A phenylalanine on one strand, with valines nearby and a helix alongside, marked the hydrophobic middle of this site on cysteine proteinase inhibitor 6 from Phtheirospermum japonicum. The binder was a nanobody (VHH) of 115 residues, numbered sequentially rather than by an antibody scheme. All structures and binding effects described here were computed, and none was measured.

Target sequence, possibly one domain of the protein: MYSFQAAASSAAVPGDFQPIKNLTDPSVVKIAKFAVAAHNKQPKATKLELDRIIGGRVRVADGFTYRLTISTTGKSSITKKIEIYSASVFQKLGGKVLKLISFQKNFKN

Starting nanobody: QVQLVESGGGLVQAGGSLRLSCAASGFTFSPFLMAWYRQAPGKEREWVAAILVDVGITKYADSVKGRFTISRDNAKNTVYLQMNSLKPEDTAVYYCYVLSGGDYWGQGTQVTVSA

Folding the sequences together gives this model.
């Protein structure tokens, strides 16, 4: 059983965001892996491994904005403590440019 | 190997209609998203319409809402753009786009709307 903080009922995603039904879709998995990798490259970041994608939404316009809820473990953790993060990633039109917008830890109530 | 083949472009008078098709093949995974973009001379490529395949939800740019309809053939990886009430400002090269593990672009089809 993983811990999840109460932010799940926070303000509704704007009307342009749609739920992602297939969280195992390779296009979605690629975004989640990018988010963790980009977080890990930041100075003094606690190094994480992606555990799984819990949920997500996507906005389609002149690029793609993903808002994902993911579970992670620490890279050096022997006991594999699970932590929950909210990640927002922009994928530029043309496909090759990804940008991490935010990566924030969610806290269990 | 992935191939996207657009068709249906051409010259049409203002107020007329065209239907674009994009036949998509060679994907290892089912498409996550299929879309149309366009690029007018001297402008950046802009999004026109999209369909989120797994939920069947369609989205449109404000400039085309009510005039354009995106649809998909469920039996084939073919996406359509029905363009009605065409205006000279709709003149552009229209590109098919597919997101399926990677992202893929068609070669484009010219749409020219004369006054």
């Amino acid at each position: 059983m993983y811990s999840f903080q109460a932010a799940a009922s926070s303000a509704a995603v704007p009307g342009d965001f749609q739920p992602i039904k297939n969280l195992t879709d390779p296009s979605v998995v690629k975004i989640a892996k990018f988010a963790v990798a980009a977080h890990n490259k930041q100075p003094k970041a606690t190094k994480l491994e992606l555990d799984r994608i819990i949920g997500g939404r996507v906005r389609v316009a002149d690029g793609f904005t993903y808002r994902l809820t993911i579970s992670t473990t620490g890279k050096s953790s022997i006991t594999k403590k699970i932590e929950i993060y909210s990640a927002s990633v922009f994928q530029k039109l043309g496909g090759k440019v990804l940008k991490l917008i935010s990566f924030q830890k969610n806290f269990k109530n | 190997q992935v191939q996207l083949v657009e068709s249906g472009g051409g010259l049409v008078q203002a107020g007329g209609s065209l239907r674009l098709s994009c036949a998509a093949s060679g994907f290892t995974f089912s498409p996550f998203l299929m879309a149309w973009y366009r690029q007018a001379p001297g402008k950046e490529r802009e999004w026109v319409a999209a369909i989120l395949v797994d939920v069947g939800i369609t989205k449109y740019a404000d400039s085309v809402k009510g005039r354009f309809t995106i649809s998909r053939d469920n039996a084939k990886n073919t996406v359509y753009l029905q363009m009605n009430s065409l205006k000279p400002e709709d003149t552009a090269v229209y590109y098919c786009y597919v997101l399926s593990g990677g992202d893929y672009w068609g070669q484009g089809t010219q749409v020219t709307v004369s006054a």

In the starting model, the nanobody's CDR1 lay against that phenylalanine, F64, and the helix carrying P26 and S27. CDR2 met the target's loop at Q18, K21 and N22, while CDR3 reached S27 and F64 and came close to the G94 loop. Framework residues W47 and W105 sat against the target's V60–D62 and G94, respectively. Mutations always refer to the nanobody, and each candidate was made from the running best, initially this design.

The first candidate, F29W/S100Q/D103F, ranked lower. F29 in CDR1 had rested on the target's P26, while S100 and D103 in CDR3 only grazed S27 and the G94–K96 stretch. With all three enlarged, the nanobody could not be placed reliably, and no single mutation could be blamed.

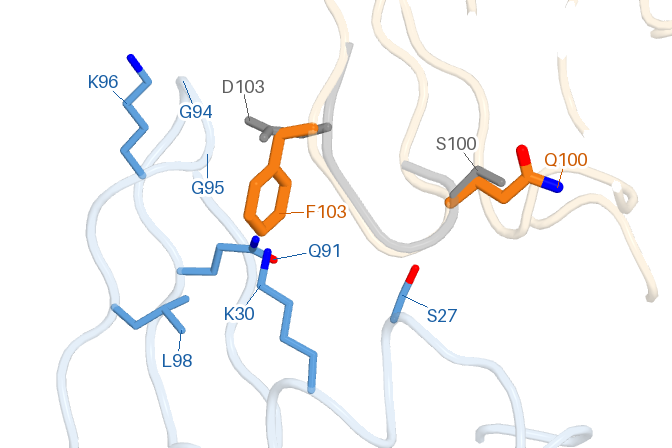
D103F and S100Q overlaid on the earlier pose near the target's S27, K30 and G94–K96, with old side chains gray, new ones orange and target residues blue. Throughout, dashed lines are the polar contacts of just the one model drawn; the description keeps to bonds found in a majority of the models.

L33F/Y97N/L99F was predicted to be harmful. L33 in CDR1 had touched the target's V60 and F64, Y97 in CDR3 also met F64, and L99 lay against S27. The new pose was uncertain. Altering both partners of F64 may have disturbed the hydrophobic middle, since asparagine offers little of a tyrosine's surface.

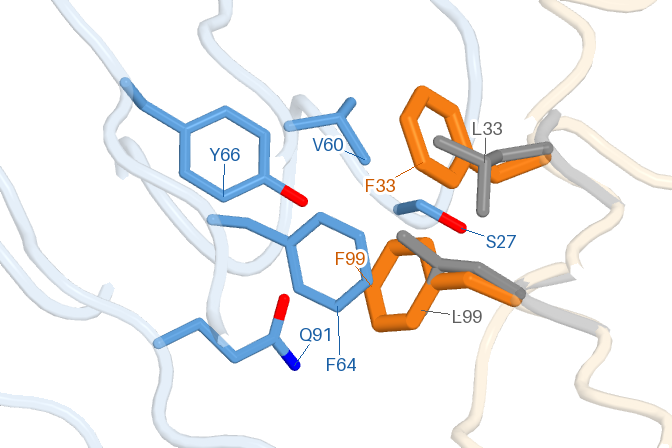
L99F and L33F overlaid on the earlier pose, with the target's S27, V60 and F64.

With D54E/G101D, the modelled interface deteriorated. D54 in CDR2 had leaned on the target's K21 and hydrogen-bonded to the N22 backbone, while G101 in CDR3 bonded to S27 through its own backbone. No dependable pose remained. Glutamate keeps the charge but reaches farther, and any side chain restricts a former glycine, so either bond could have suffered.

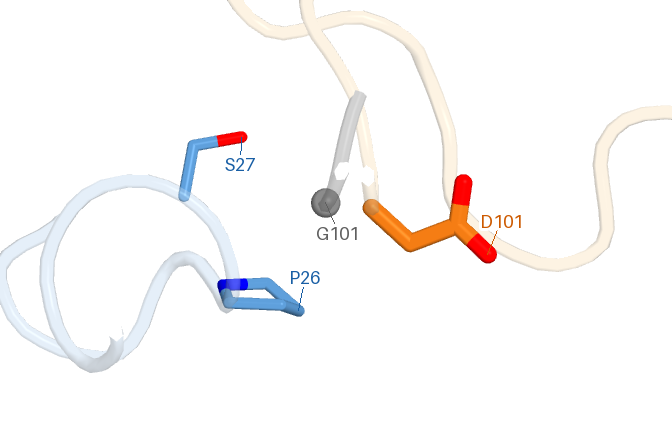
G101D overlaid on the earlier pose beside the target's P26 and S27.

The next candidate, F29I/D103L, ranked below the running best. It replaced the ring against the target's P26 and the acid near G94–K96 with branched hydrocarbons. Its placement was unresolved, and the old contacts did not explain why.

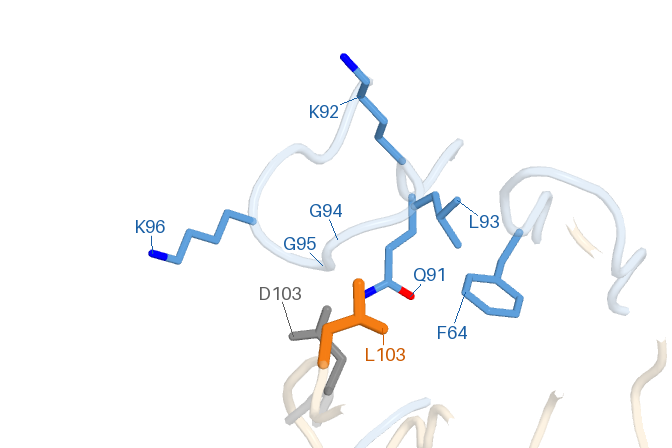
D103L overlaid on the earlier pose along the target's Q91–K96 segment.

G101R/D103G was predicted to do harm. These CDR3 mutations put a long, positive side chain at the backbone bond to the target's S27 and moved the glycine toward G94–K96. The model no longer settled on a pose, perhaps because the loop needed its flexibility at position 101.

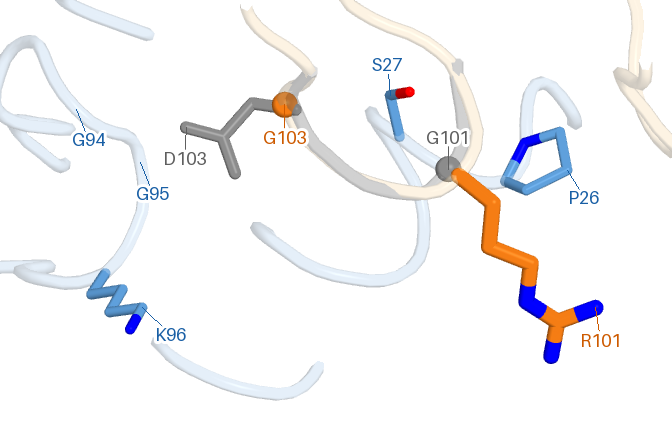
G101R and D103G overlaid on the earlier pose near the target's S27 and G94–K96.

F29V/I57Q appeared harmless, ranking about level with the running best. The smaller V29 lost steady contact with the target's P26, while Q57 in CDR2 met Q18 as isoleucine had. The nanobody's A50 also came against V60. The P26 contact thus seemed dispensable in this combination, but the starting design stayed in place.

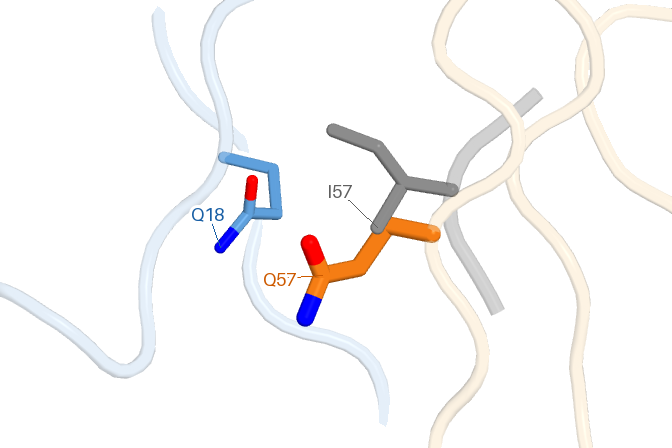
I57Q beside the target's Q18.

F29Y/S100T left the modelled interface essentially unchanged. Tyrosine kept a ring against the target's P26, and threonine brushed S27 as lightly as serine had. These conservative mutations added no contacts and were not carried forward.

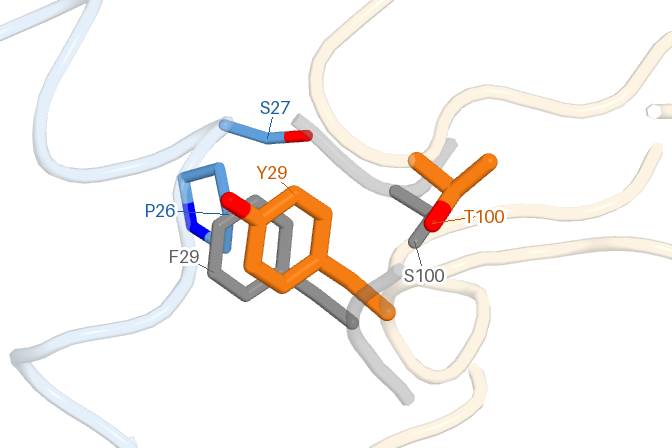
F29Y and S100T next to the target's P26 and S27.

For V55L/Y97D/G101V, the ranking fell. V55 in CDR2 had touched the target's K21, Y97 had met F64, and G101 had bonded to S27. The resulting pose was unreliable. A charge beside F64 and a branched residue in place of glycine were both plausible costs, though neither was tested alone.

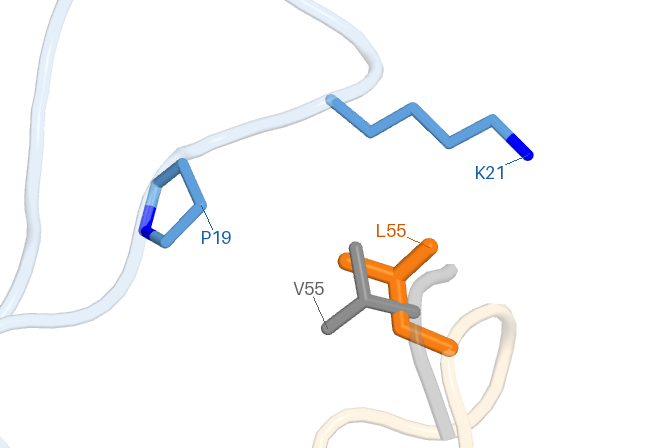
V55L overlaid on the earlier pose with the target's P19 and K21.

F29G/G102P/D103V was predicted to be harmful. It removed the side chain facing the target's P26 and changed CDR3 residues that had skimmed K30 and G94–K96. No arrangement emerged with confidence. Glycine and proline alter backbone freedom sharply, so loop shape may have mattered more than these light contacts.

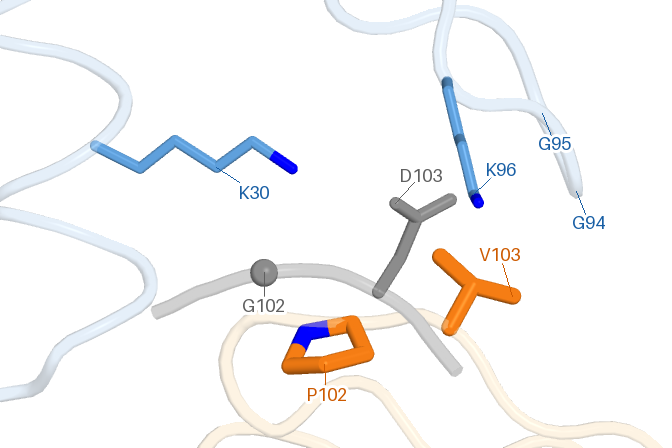
D103V and G102P near the target's K30 and G94–K96.

L52F/Y97H/D103F made the modelled interface deteriorate. L52 in CDR2 had fitted against the target's Q18 and V58, Y97 against F64, and D103 loosely beside G94–K96. The candidate lacked a trustworthy pose. Crowding at position 52 or a smaller, more polar ring at 97 could have contributed.

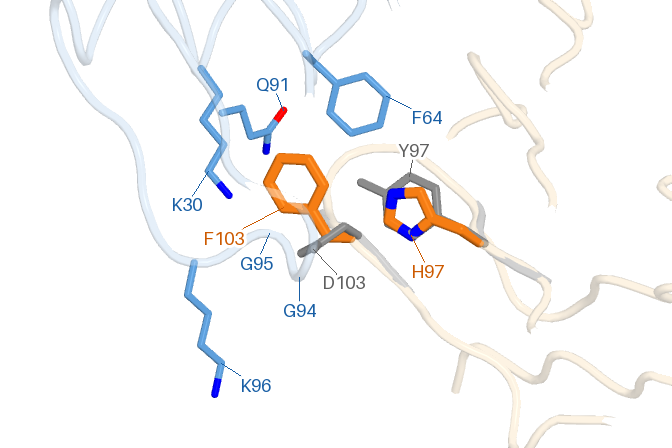
D103F and Y97H overlaid on the earlier pose, with the target's F64, Q91 and G94–K96.

F29Y/F32P ranked lower. F32 in CDR1 had spread across the target's I20, D25, S27 and V28, and with the mutations the pose became doubtful. Because F29Y, facing P26, had been tolerated earlier, F32P was the likelier cause. Proline both removes the broad ring and constrains the backbone.

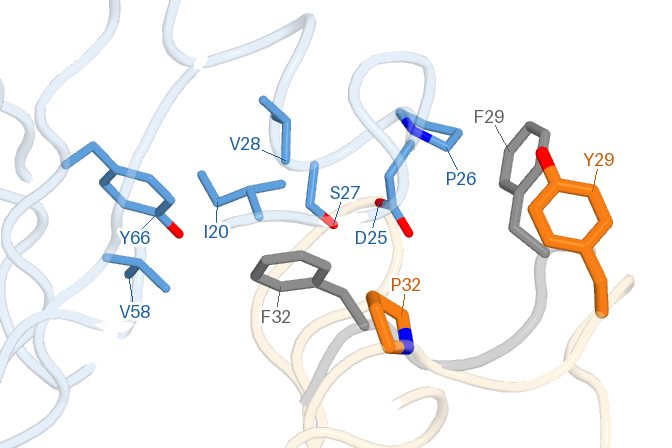
F32P and F29Y overlaid on the earlier pose against the target's I20 and D25–V28.

The prediction for L33E/I57F was harmful. Glutamate replaced the leucine against the target's V60 and F64, and a bulky ring replaced the isoleucine beside Q18. The nanobody found no convincing placement. Burying a charge on that hydrophobic patch would be costly, although the ring could also have interfered.

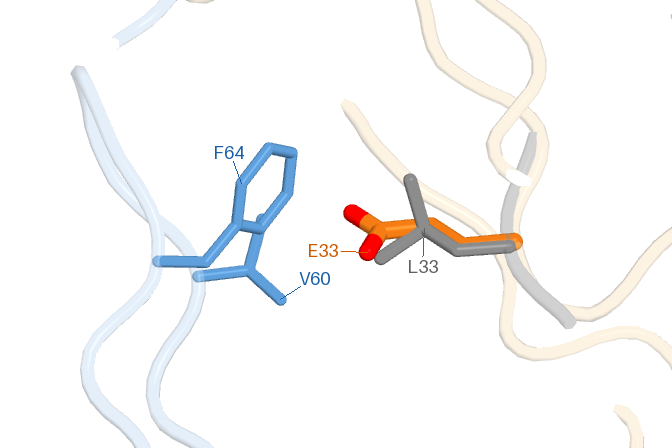
L33E overlaid on the earlier pose beside the target's V60 and F64.

Under L33P/D54P, the modelled interface again deteriorated. L33 had covered the target's V60 and F64, and D54 had bonded to the N22 backbone. The pose could not be established. Proline cannot supply aspartate's hydrogen bond, and it may have bent both CDR1 and CDR2.

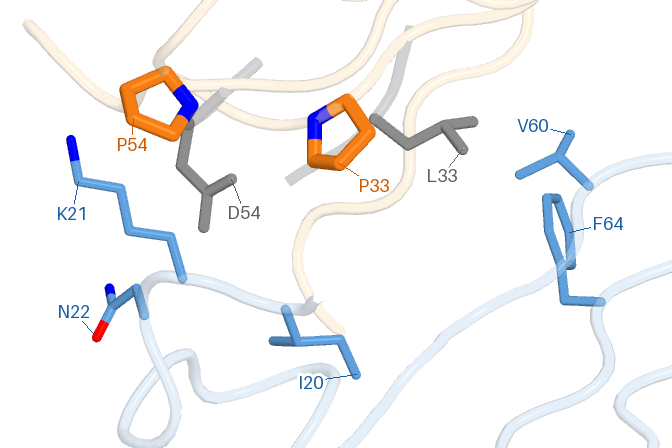
D54P and L33P overlaid on the earlier pose with the target's K21, N22, V60 and F64.

L99F/D103W was predicted to be helpful and became the running best. Where leucine had met only the target's S27, F99 also reached K30, I31 and Q91. W103 turned a glancing approach into contact with K30 and K96 and a hydrogen bond to the G95 backbone. The nanobody's Y97 gained a hydrogen bond to Q91.

Large rings suit the hydrocarbon stems of lysines, and tryptophan can also donate a hydrogen bond, so the pair probably filled underused space between helix and loop. Their shares could not be separated. L99F had also appeared in a lower-ranked candidate, which showed how little a combined loss says about each mutation.

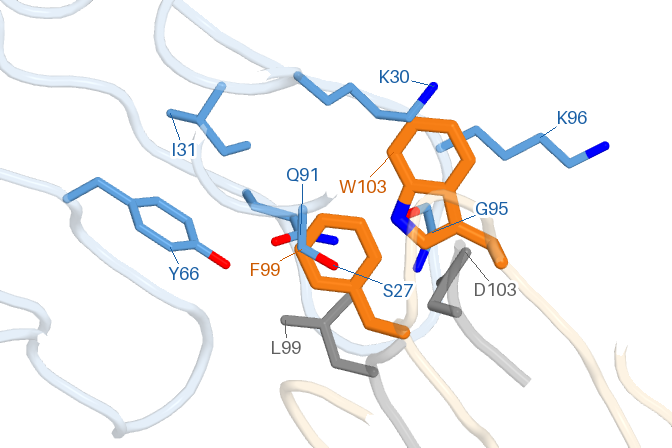
L99F and D103W among the target's S27, K30, I31, Q91, G95 and K96.

L52N/D54L ranked far below the new running best. In that design, L52 lay against the target's V58 and V60, and D54 hydrogen-bonded to the backbone of K21 and N22. The pose was now uncertain. The mutations put a polar group against valines and a hydrocarbon against backbone, a likely mismatch at both places.

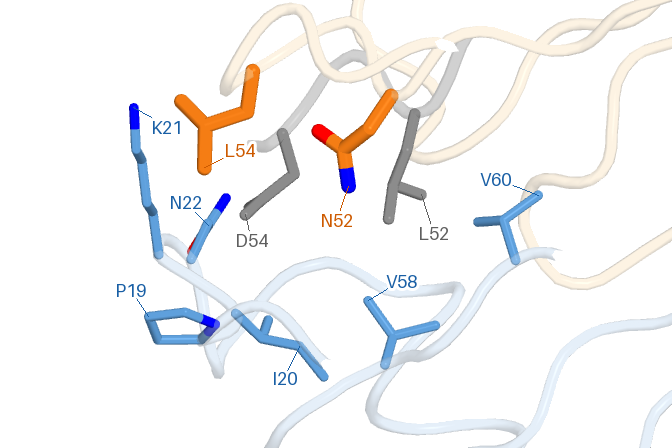
D54L and L52N overlaid on the earlier pose near the target's K21, N22, V58 and V60.

L52N/I57L/W103D was predicted to be very harmful. Besides changing the CDR2 partners of the target's V58, V60 and Q18, it removed the tryptophan that had touched K30 and K96 and bonded to G95. No credible pose was obtained. The loss fitted a role for W103, but L52N was common to this large drop and the previous one.

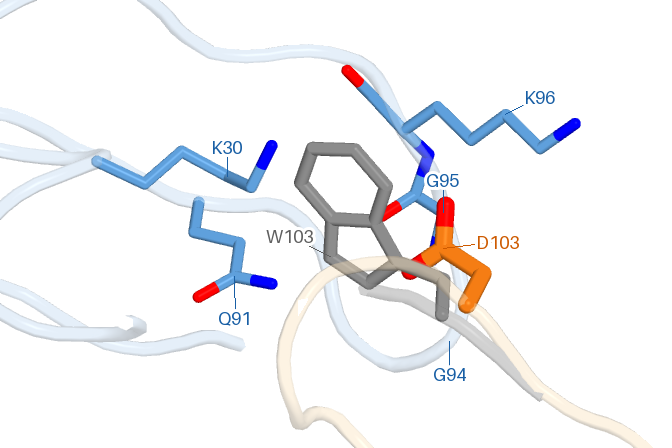
W103D overlaid on the earlier pose with the target's K30 and G94–K96.

With L33I/T58N/K59Y, the modelled interface improved greatly, and all three mutations were carried forward. I33 kept leucine's contact with the target's F64, and position 58 in CDR2 had no steady contact before or after. K59 had touched V60 and formed a salt bridge with D16, whereas Y59 kept only the V60 contact.

Elsewhere, the nanobody's L52 gained Q18 and W103 gained Q91 and G94, while W47 left L93, F99 left Q91 and W103 left K96. An aromatic ring may suit V60 better than lysine does, and an exposed salt bridge is often worth little. Still, the contacts did not fully explain so large a gain or assign it to one mutation.

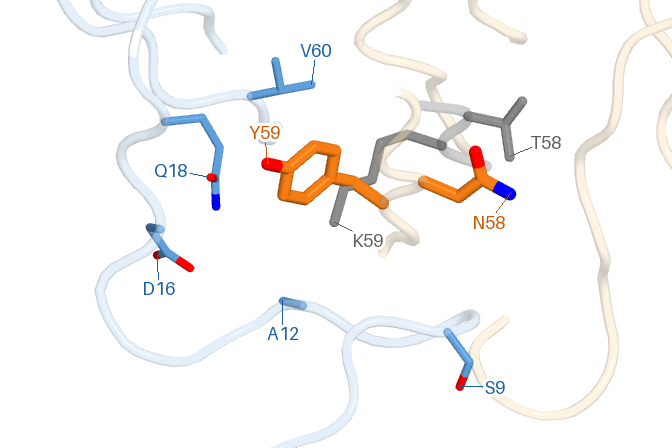
K59Y and T58N near the target's D16, Q18 and V60.

F29Y/D54T/Y97N ranked much lower. In the running best, F29 touched the target's P26, D54 bonded to the K21 and N22 backbone, and Y97 bonded to Q91 and the G94 backbone. The candidate's placement was unreliable. Given the earlier tolerance of F29Y, suspicion fell on threonine and asparagine, which probably lacked the reach to keep those bonds.

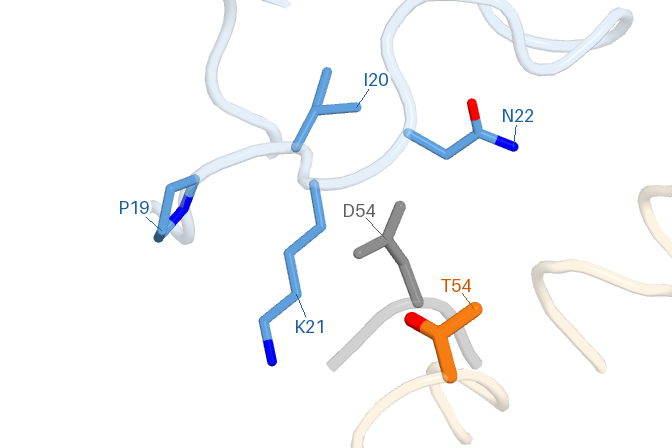
D54T overlaid on the earlier pose along the target's P19–N22 loop.

V55L/Y59F was predicted to be harmless, with no real change in rank, and was not adopted. L55 kept the target's K21 and traded Q18 for P19, while F59 kept V60 and added A12 and Q18. The nanobody's F32 gained Y66 and I57 gained A12, but L52 lost V60. The tyrosine hydroxyl therefore seemed unnecessary here, and extra contacts did not guarantee a better ranking.

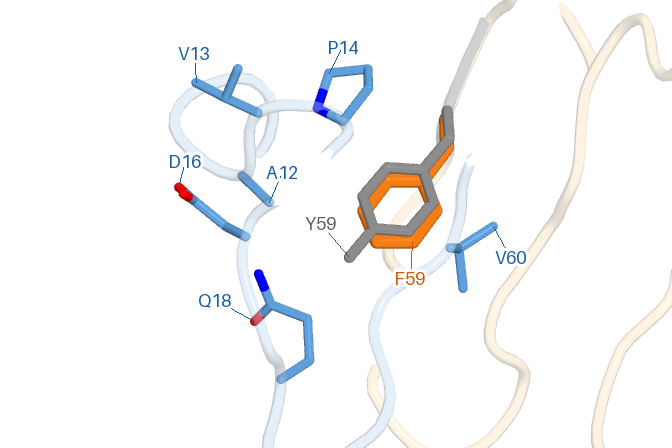
Y59F with the target's A12, Q18 and V60.

The best design overall carried L33I/T58N/K59Y/L99F/D103W. It ranked far higher than the start, and its interface was predicted with confidence.

Final nanobody: QVQLVESGGGLVQAGGSLRLSCAASGFTFSPFIMAWYRQAPGKEREWVAAILVDVGINYYADSVKGRFTISRDNAKNTVYLQMNSLKPEDTAVYYCYVFSGGWYWGQGTQVTVSA

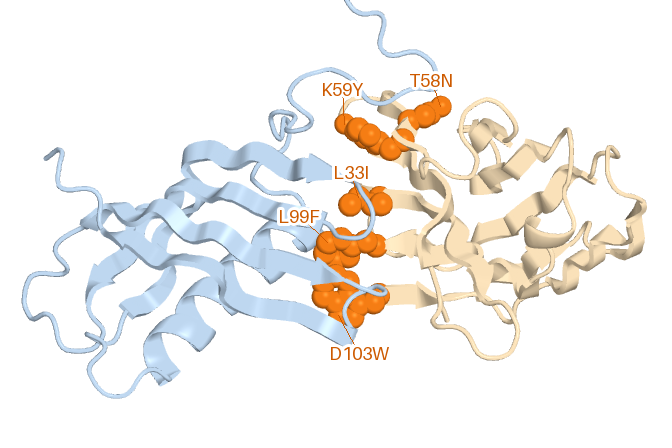
The whole final complex, with the target pale blue, the nanobody pale orange and the side chains that differ from the start as orange spheres.

For this target, the predictions favored hydrophobic cover over V58, V60 and F64, supplied by the nanobody's aliphatic I33 and L52 and an aromatic residue at 59, with framework W47 alongside at A61 and D62. They also favored rings around the target's helix: F32 across I20, D25, S27 and V28, F99 against S27, K30 and I31, and W103 spanning K30, Q91, G94, G95 and L98.

At the edges, they favored keeping the nanobody's hydrogen-bonding residues: D54 for the target's K21 and N22 backbone, Y97 for Q91 and G94, and G101 for S27. Every candidate that replaced one of these ranked lower, although always with other mutations present. Nanobody positions 29, 55, 57 and 100 tolerated some substitutions, and the salt bridge to the target's D16 appeared expendable. The choices to avoid, as inferred from these combined mutations, were charged or polar side chains against the hydrophobic strands, prolines in the contacting loops, and the loss of the rings at 32, 97 and 103.